The binder, a nanobody, covered a largely nonpolar helical face and the adjoining strands of its target, a Zn-ribbon-containing, possibly RNA-binding protein from Pseudomonadota. All structures and binding effects were computed rather than measured, and may be mistaken.

Target sequence: MQRRHQAIPLQQAAQESPTFSLLMGRVRESSERLQAIRSLLPAPLRAGIQPGPIEDGAWCLLVSSNAVAAKLRQLLPTLQAHLNSKGLGVASIRIKVQNR

Starting nanobody: EVQLVESGGGLVQAGGSLRLFCAASGFFVEWRLMAWLRQAPGKRREWVAMINFNGDIAYADSVKDRFTISRDNAKNTVSLQMNSLKPEDTAIYFCAALTPNPDTGGRLDFHWGQGTQVTVSS

The predicted pose of the binder on its target:
Amino acid sequence: MQRRHQAIPLQQAAQESPTFSLLMGRVRESSERLQAIRSLLPAPLRAGIQPGPIEDGAWCLLVSSNAVAAKLRQLLPTLQAHLNSKGLGVASIRIKVQNR
Amino acid sequence: EVQLVESGGGLVQAGGSLRLFCAASGFFVEWRLMAWLRQAPGKRREWVAMINFNGDIAYADSVKDRFTISRDNAKNTVSLQMNSLKPEDTAIYFCAALTPNPDTGGRLDFHWGQGTQVTVSS
Repeated sequence: MQRRHQAIPLQQAAQESPTFSLLMGRVRESSERLQAIRSLLPAPLRAGIQPGPIEDGAWCLLVSSNAVAAKLRQLLPTLQAHLNSKGLGVASIRIKVQNR
Repeated sequence: EVQLVESGGGLVQAGGSLRLFCAASGFFVEWRLMAWLRQAPGKRREWVAMINFNGDIAYADSVKDRFTISRDNAKNTVSLQMNSLKPEDTAIYFCAALTPNPDTGGRLDFHWGQGTQVTVSS
């Protein structure tokens, strides 16, 4: 069906353009933080969370529903502490609910 | 499950225009690095354009000023407007998203669809 993840190395994108490299770096910093906290998220919650940008120290997380947002908010102090312990700290975590 | 479906390909004469569309499901295009790649017969796949979640855009030099990537967050789609097409633009075009791969413990990897054929004739 759809091709799954055929590896295209991040280094290939960087070699093709400095602006590709910059874009890849910003996405990587957000996604590595989500990966770092993944084990702290109950499995049903994970499907409803997507990583967003880090802007002015605020890491945005896009969530699928108000229910997911409420549960994620209860975990925020634990998630921030964990990120800090990994050297991936952020000043805040902002939650945005997709209205659909 | 992440899915990307490309459409809008076809046959067009040199100098013409074509608009490609990418419909995404299983994630929000608004919060991902989205990209177009292409692969001509017998050649390696090459990057064409990227748009990240804050709206920053990058293009390959070969398509700069002729192609425009855009995103429609309400429809969860990405598109590629291709103007001033040349025979060397002939390729299969793939829409891609940089996503965590559950098979590798969540490492980031590009996922893309089956592609749409663009053929530019002289």

Residues are numbered sequentially along each chain. Each trial made one or more swaps in the incumbent, the best nanobody up to that point.

## Trial 1: CDR2

Swapping asparagine 54 to histidine was computed to be about neutral. Histidine hydrogen-bonded to target Arg26 and lay against target Pro53, where asparagine had only grazed the surface, but the added contacts brought no advantage.

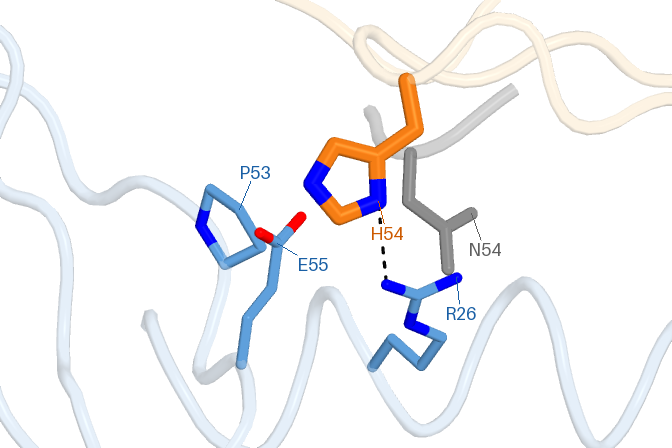
Asparagine 54 to histidine, with the old side chain gray, the new one orange, and target Arg26, Pro53 and Glu55 blue. In every panel, a dashed line is a polar contact in that particular model; the description keeps to bonds found in a majority of the models.

## Trial 2: CDR3

Glycine 106 to threonine with leucine 108 to tyrosine scored about level with the incumbent. Tyrosine added a hydrogen bond to the backbone of target Arg28, perhaps offset by lost packing at binder Leu98 and Phe110. Threonine found no lasting partner.

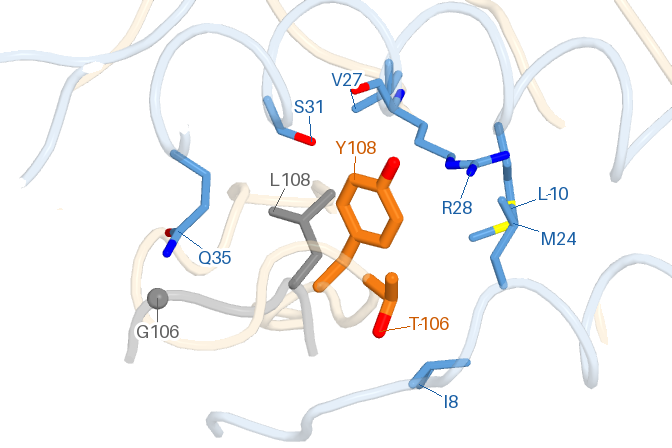
Leucine 108 to tyrosine and glycine 106 to threonine, with target Val27, Arg28, Ser31 and Gln35.

## Trial 3: CDR1 and CDR2

Little predicted change followed phenylalanine 28 to tryptophan and aspartate 56 to valine. The larger ring reached target Arg100 as well as Gln98, while valine gave up the salt bridge to target Arg26. The effects may have cancelled.

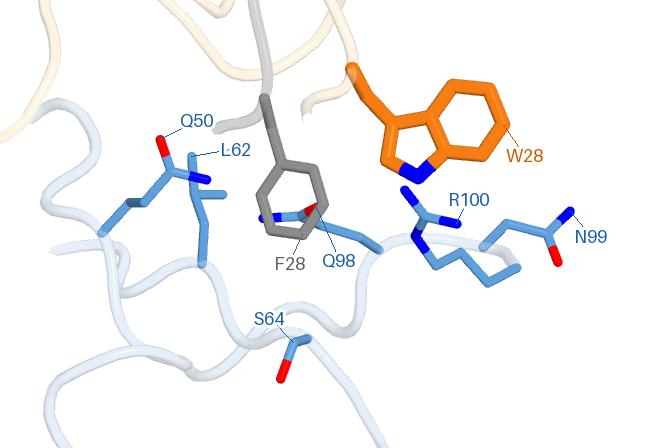
Phenylalanine 28 to tryptophan, with target Gln98 and Arg100.

## Trial 4: CDR1 and CDR2

Tryptophan 31 to phenylalanine with aspartate 56 to glutamate was roughly neutral by the score. The smaller ring lost target Gly52, Pro53, Cys60 and Lys96, keeping Leu62 and adding Gln98. Glutamate preserved the salt bridge to target Arg26 and also packed against it.

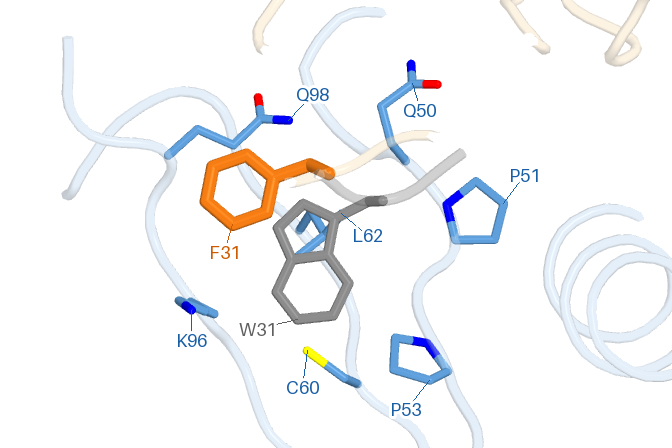
Tryptophan 31 to phenylalanine, with target Pro53, Cys60, Leu62, Lys96 and Gln98.

## Trial 5: CDR2 and CDR3

Together, isoleucine 57 to leucine, alanine 58 to valine and leucine 108 to arginine were computed to be unfavorable. Alanine had rested on target Thr19 and Phe20, and leucine 108 on target Val27, Arg28 and Ser31. The variant could not be placed reliably, so crowding or charge repulsion remained conjecture.

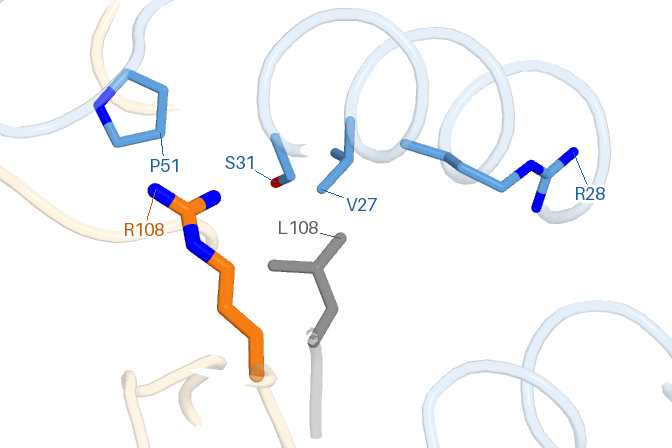
Leucine 108 to arginine, with target Val27, Arg28 and Ser31.

## Trial 6: CDR2 and CDR3

Alanine 58 to leucine, glycine 105 to serine and phenylalanine 110 to tyrosine gave a predicted loss. No trustworthy binding arrangement emerged. Position 58 had again been enlarged, suggesting limited room beside target Phe20, although changing the ring that touched target Met24 could also have mattered.

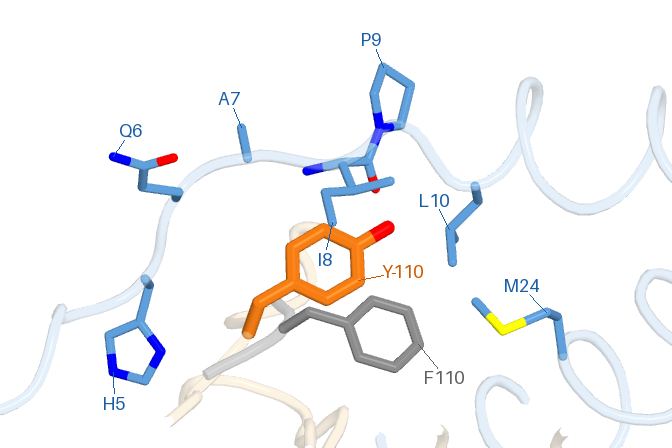
Phenylalanine 110 to tyrosine, overlaid on the earlier pose, with target Ile8, Leu10 and Met24.

## Trial 7: CDR1

Arginine 32 to leucine with leucine 33 to isoleucine was inferior by the score. Arginine had contacted target Gln50, and leucine 33 the nonpolar patch of target Leu23, Met24 and Val27. The new placement was too uncertain to explain the result.

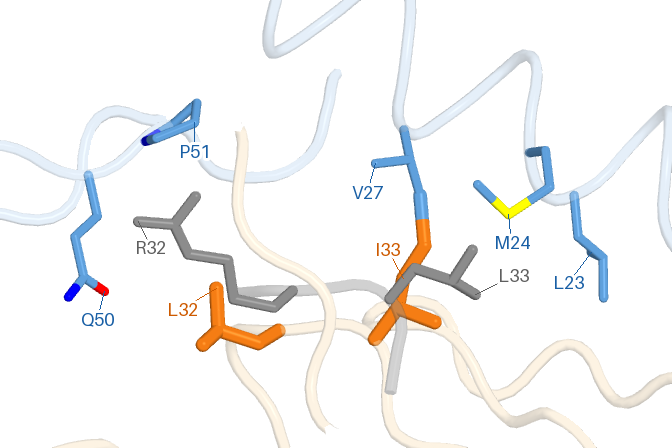
Leucine 33 to isoleucine and arginine 32 to leucine, with target Leu23, Met24, Val27 and Gln50.

## Trial 8: CDR1 and CDR3

Valine 29 to serine with proline 100 to methionine gave a predicted gain and became the incumbent. Neither old residue had held a steady contact. Methionine reached target Leu34 and Pro51, plausibly suiting a long nonpolar side chain, while serine merely brushed target Gln50. Binder Arg32 also gained a hydrogen bond to the backbone of target Pro51. Neither swap was tested alone.

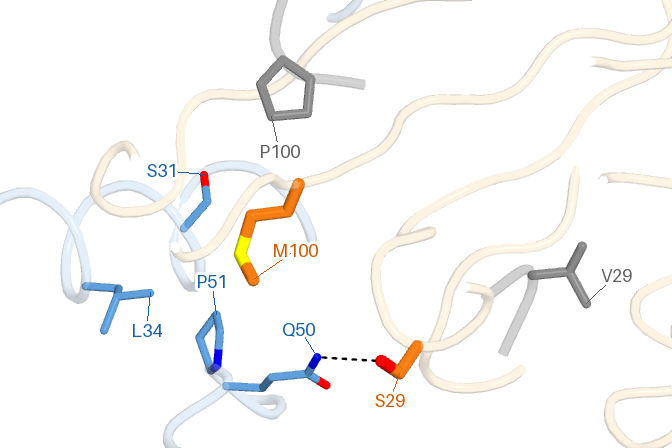
Proline 100 to methionine and valine 29 to serine, the old binder overlaid on the new pose, with target Leu34, Gln50 and Pro51.

## Trial 9: All three loops

Serine 29 to arginine, isoleucine 57 to threonine and arginine 107 to asparagine were jointly computed to be unfavorable. All replaced marginal contacts. The new arginine met target Arg100, but hydrogen bonds from binder Arg32 to target Pro51 and binder Trp47 to target Glu16 disappeared.

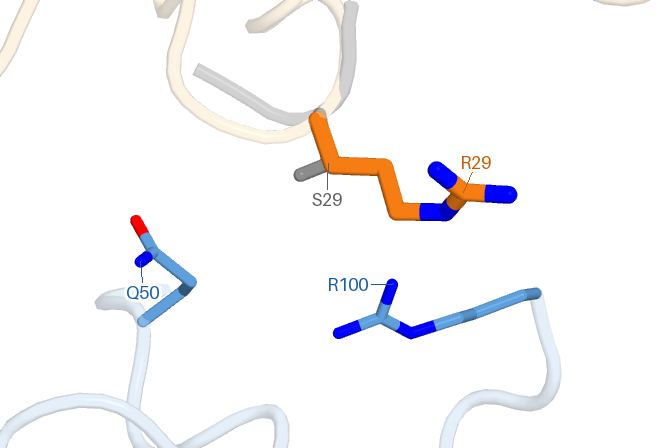
Serine 29 to arginine, with target Gln50 and Arg100.

## Trial 10: CDR2 and CDR3

Aspartate 56 to glutamate with glycine 105 to threonine was superior by the score, and both were kept. The longer acid again added packing to its salt bridge with target Arg26, and threonine settled against target Arg38, which glycine had only skimmed. Either could have contributed.

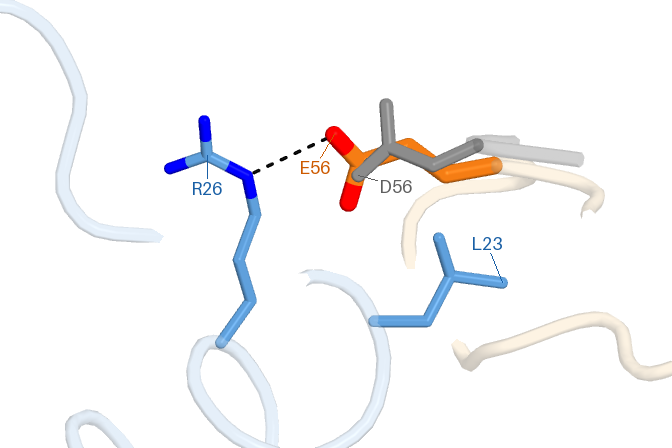
Aspartate 56 to glutamate, with target Leu23 and Arg26.

## Trial 11: CDR3

Leucine 108 to lysine produced a large predicted loss. Packing against target Val27 and Ser31 gave way to a positive charge near target Arg28, suggesting repulsion. The nanobody shifted, and its Arg32 lost the bond to target Pro51.

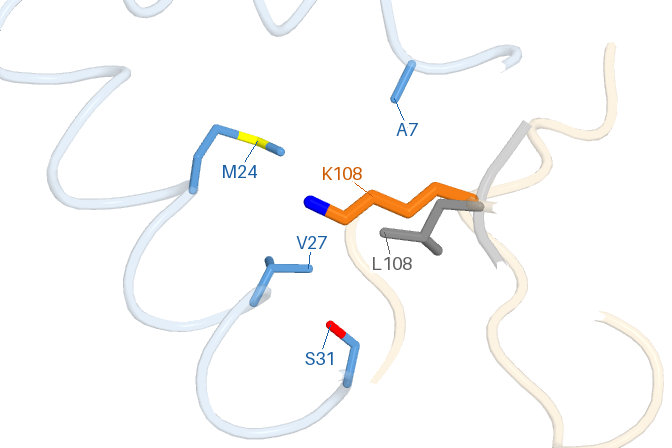
Leucine 108 to lysine, with target Met24, Val27 and Ser31.

## Trial 12: CDR3

Aspartate 103 to alanine was computed to be favorable and was carried forward. Aspartate had scarcely reached target Arg38, whereas alanine packed against target Ala47, and binder Pro102 gained target Leu34. A methyl group probably fitted better than a charge lacking a salt bridge.

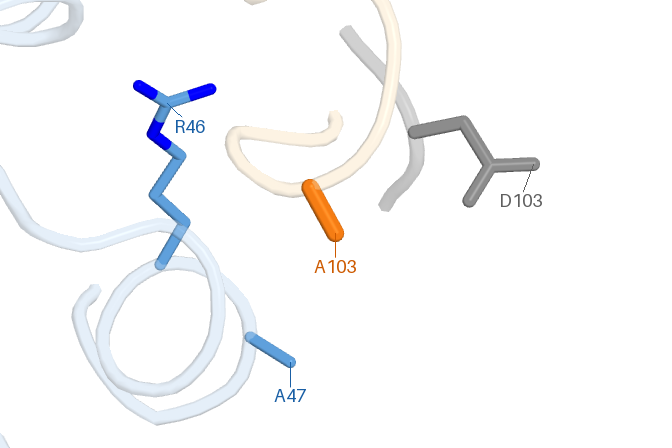
Aspartate 103 to alanine, with target Arg46 and Ala47.

## Trial 13: CDR3

Threonine 104 to glutamine with glycine 106 to histidine was far inferior by the score. The backbone hydrogen bond from position 104 to target Arg38 vanished, neither new residue held a contact, and the nanobody moved. The bulkier pair may have disturbed the loop's shape.

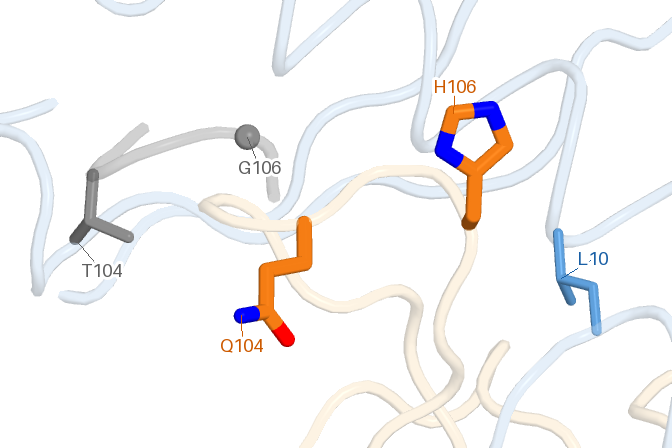
Glycine 106 to histidine and threonine 104 to glutamine, the old binder overlaid on the new pose, with target Leu10.

## Trial 14: CDR3

Proline 102 to glutamate and alanine 103 to glutamine brought a predicted loss. Glutamine took over proline's backbone bond to target Arg38, but the pair's packing against target Leu34, Arg46 and Ala47 largely disappeared. Flexible polar residues seemed a poorer match here.

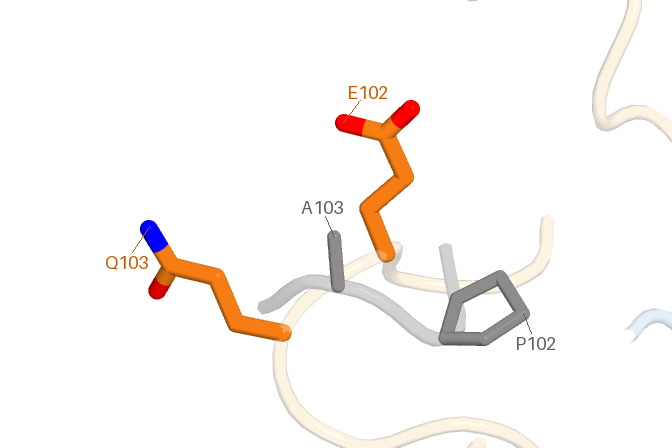
Proline 102 to glutamate and alanine 103 to glutamine, the old binder overlaid on the new pose.

## Trial 15: CDR3

Arginine 107 to leucine with leucine 108 to phenylalanine was computed to be strongly unfavorable. In a shifted pose, both engaged the target's Ala7 to Leu10 segment, while binder Met100 and Pro102 left target Leu34 and binder Arg32 lost its bond to target Pro51. The new contacts apparently could not replace the old.

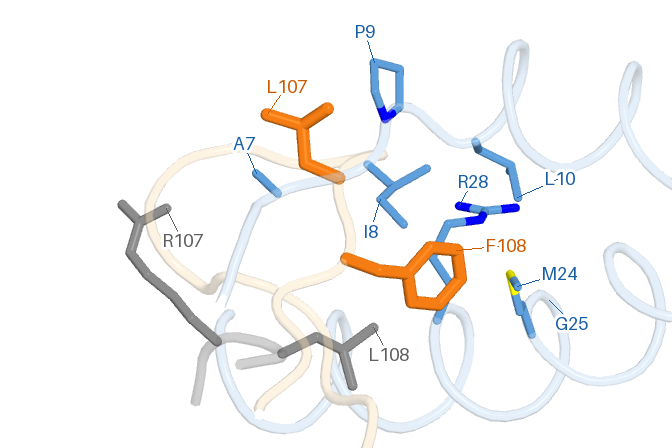
Leucine 108 to phenylalanine and arginine 107 to leucine, the old binder overlaid on the new pose, with target Ile8, Pro9, Leu10 and Arg28.

## Trial 16: All three loops

Glutamate 30 to serine, asparagine 52 to isoleucine and phenylalanine 110 to tryptophan yielded a predicted gain, and all entered the incumbent. Isoleucine packed against target Leu23 and Val27, which asparagine had only grazed, and the ring at 110 exchanged target Pro9 for Leu10 and Met24. Position 30 stayed peripheral. Better nonpolar coverage was a likely cause, though no swap was isolated.

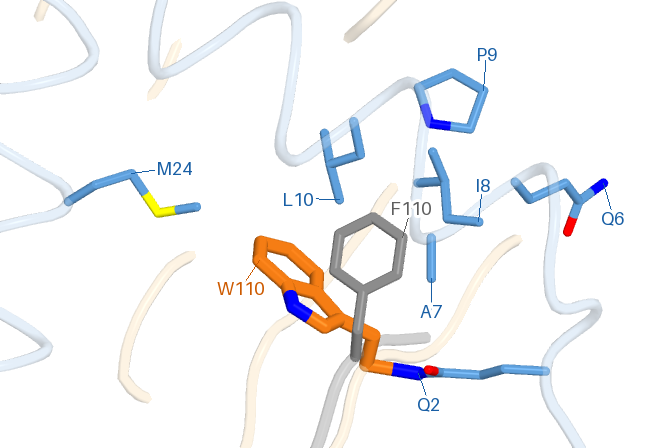
Phenylalanine 110 to tryptophan, with target Pro9, Leu10 and Met24.

## Trial 17: CDR1 and CDR3

Leucine 33 to alanine with proline 102 to leucine was inferior by the score. The new leucine retained proline's contacts and added target Arg46, but alanine no longer reached target Met24 and Val27. That lost packing seemed the likelier cause.

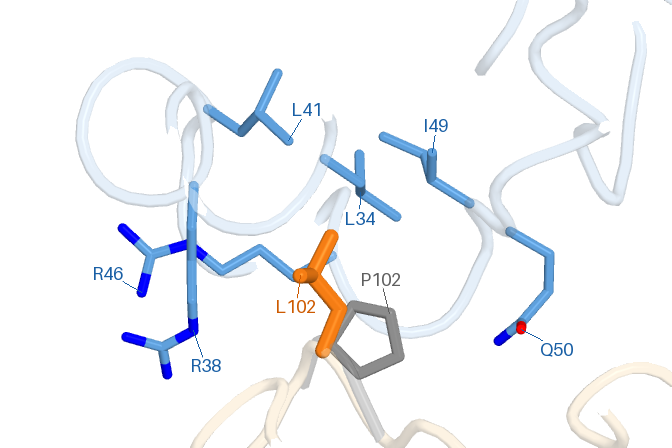
Proline 102 to leucine, with target Leu34, Arg38 and Arg46.

## The final design and the target's preferences

The best design came from trial 16 and was far superior to the start by the score, with a confidently predicted interface. Its retained swaps gave it Ser29, Ser30, Ile52, Glu56, Met100, Ala103, Thr105 and Trp110.

Final nanobody: EVQLVESGGGLVQAGGSLRLFCAASGFFSSWRLMAWLRQAPGKRREWVAMIIFNGEIAYADSVKDRFTISRDNAKNTVSLQMNSLKPEDTAIYFCAALTMNPATTGRLDWHWGQGTQVTVSS

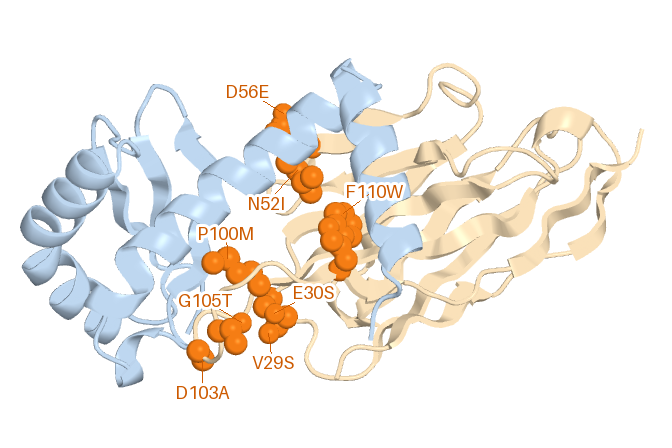
The final complex, with the target pale blue, the binder pale orange and side chains differing from the start as orange spheres.

The predictions favored nonpolar coverage of target Leu10, Phe20, Leu23, Met24 and Val27, supplied by binder Leu33, Trp47, Met50, Ile52, Phe53, Trp110 and Trp112. In CDR3 they favored a long nonpolar residue at 100 and a compact one at 102 against target Leu34, and a small uncharged one at 103 against target Ala47.

The favored polar links joined binder Arg32 to the backbone of target Pro51, and the CDR3 backbone to target Gln35 and Arg38. Binder Glu56 paired with target Arg26, although one variant lacking an acid there was about neutral.

The predictions argued most directly against positive charge at binder position 108. Less certainly, because the swaps came in groups, they disfavored enlarging Ala58, replacing Leu33, placing long polar residues at 102 and 103, or adding bulk at 104 and 106. The largest predicted losses all accompanied a shift of the nanobody, even when it made new contacts.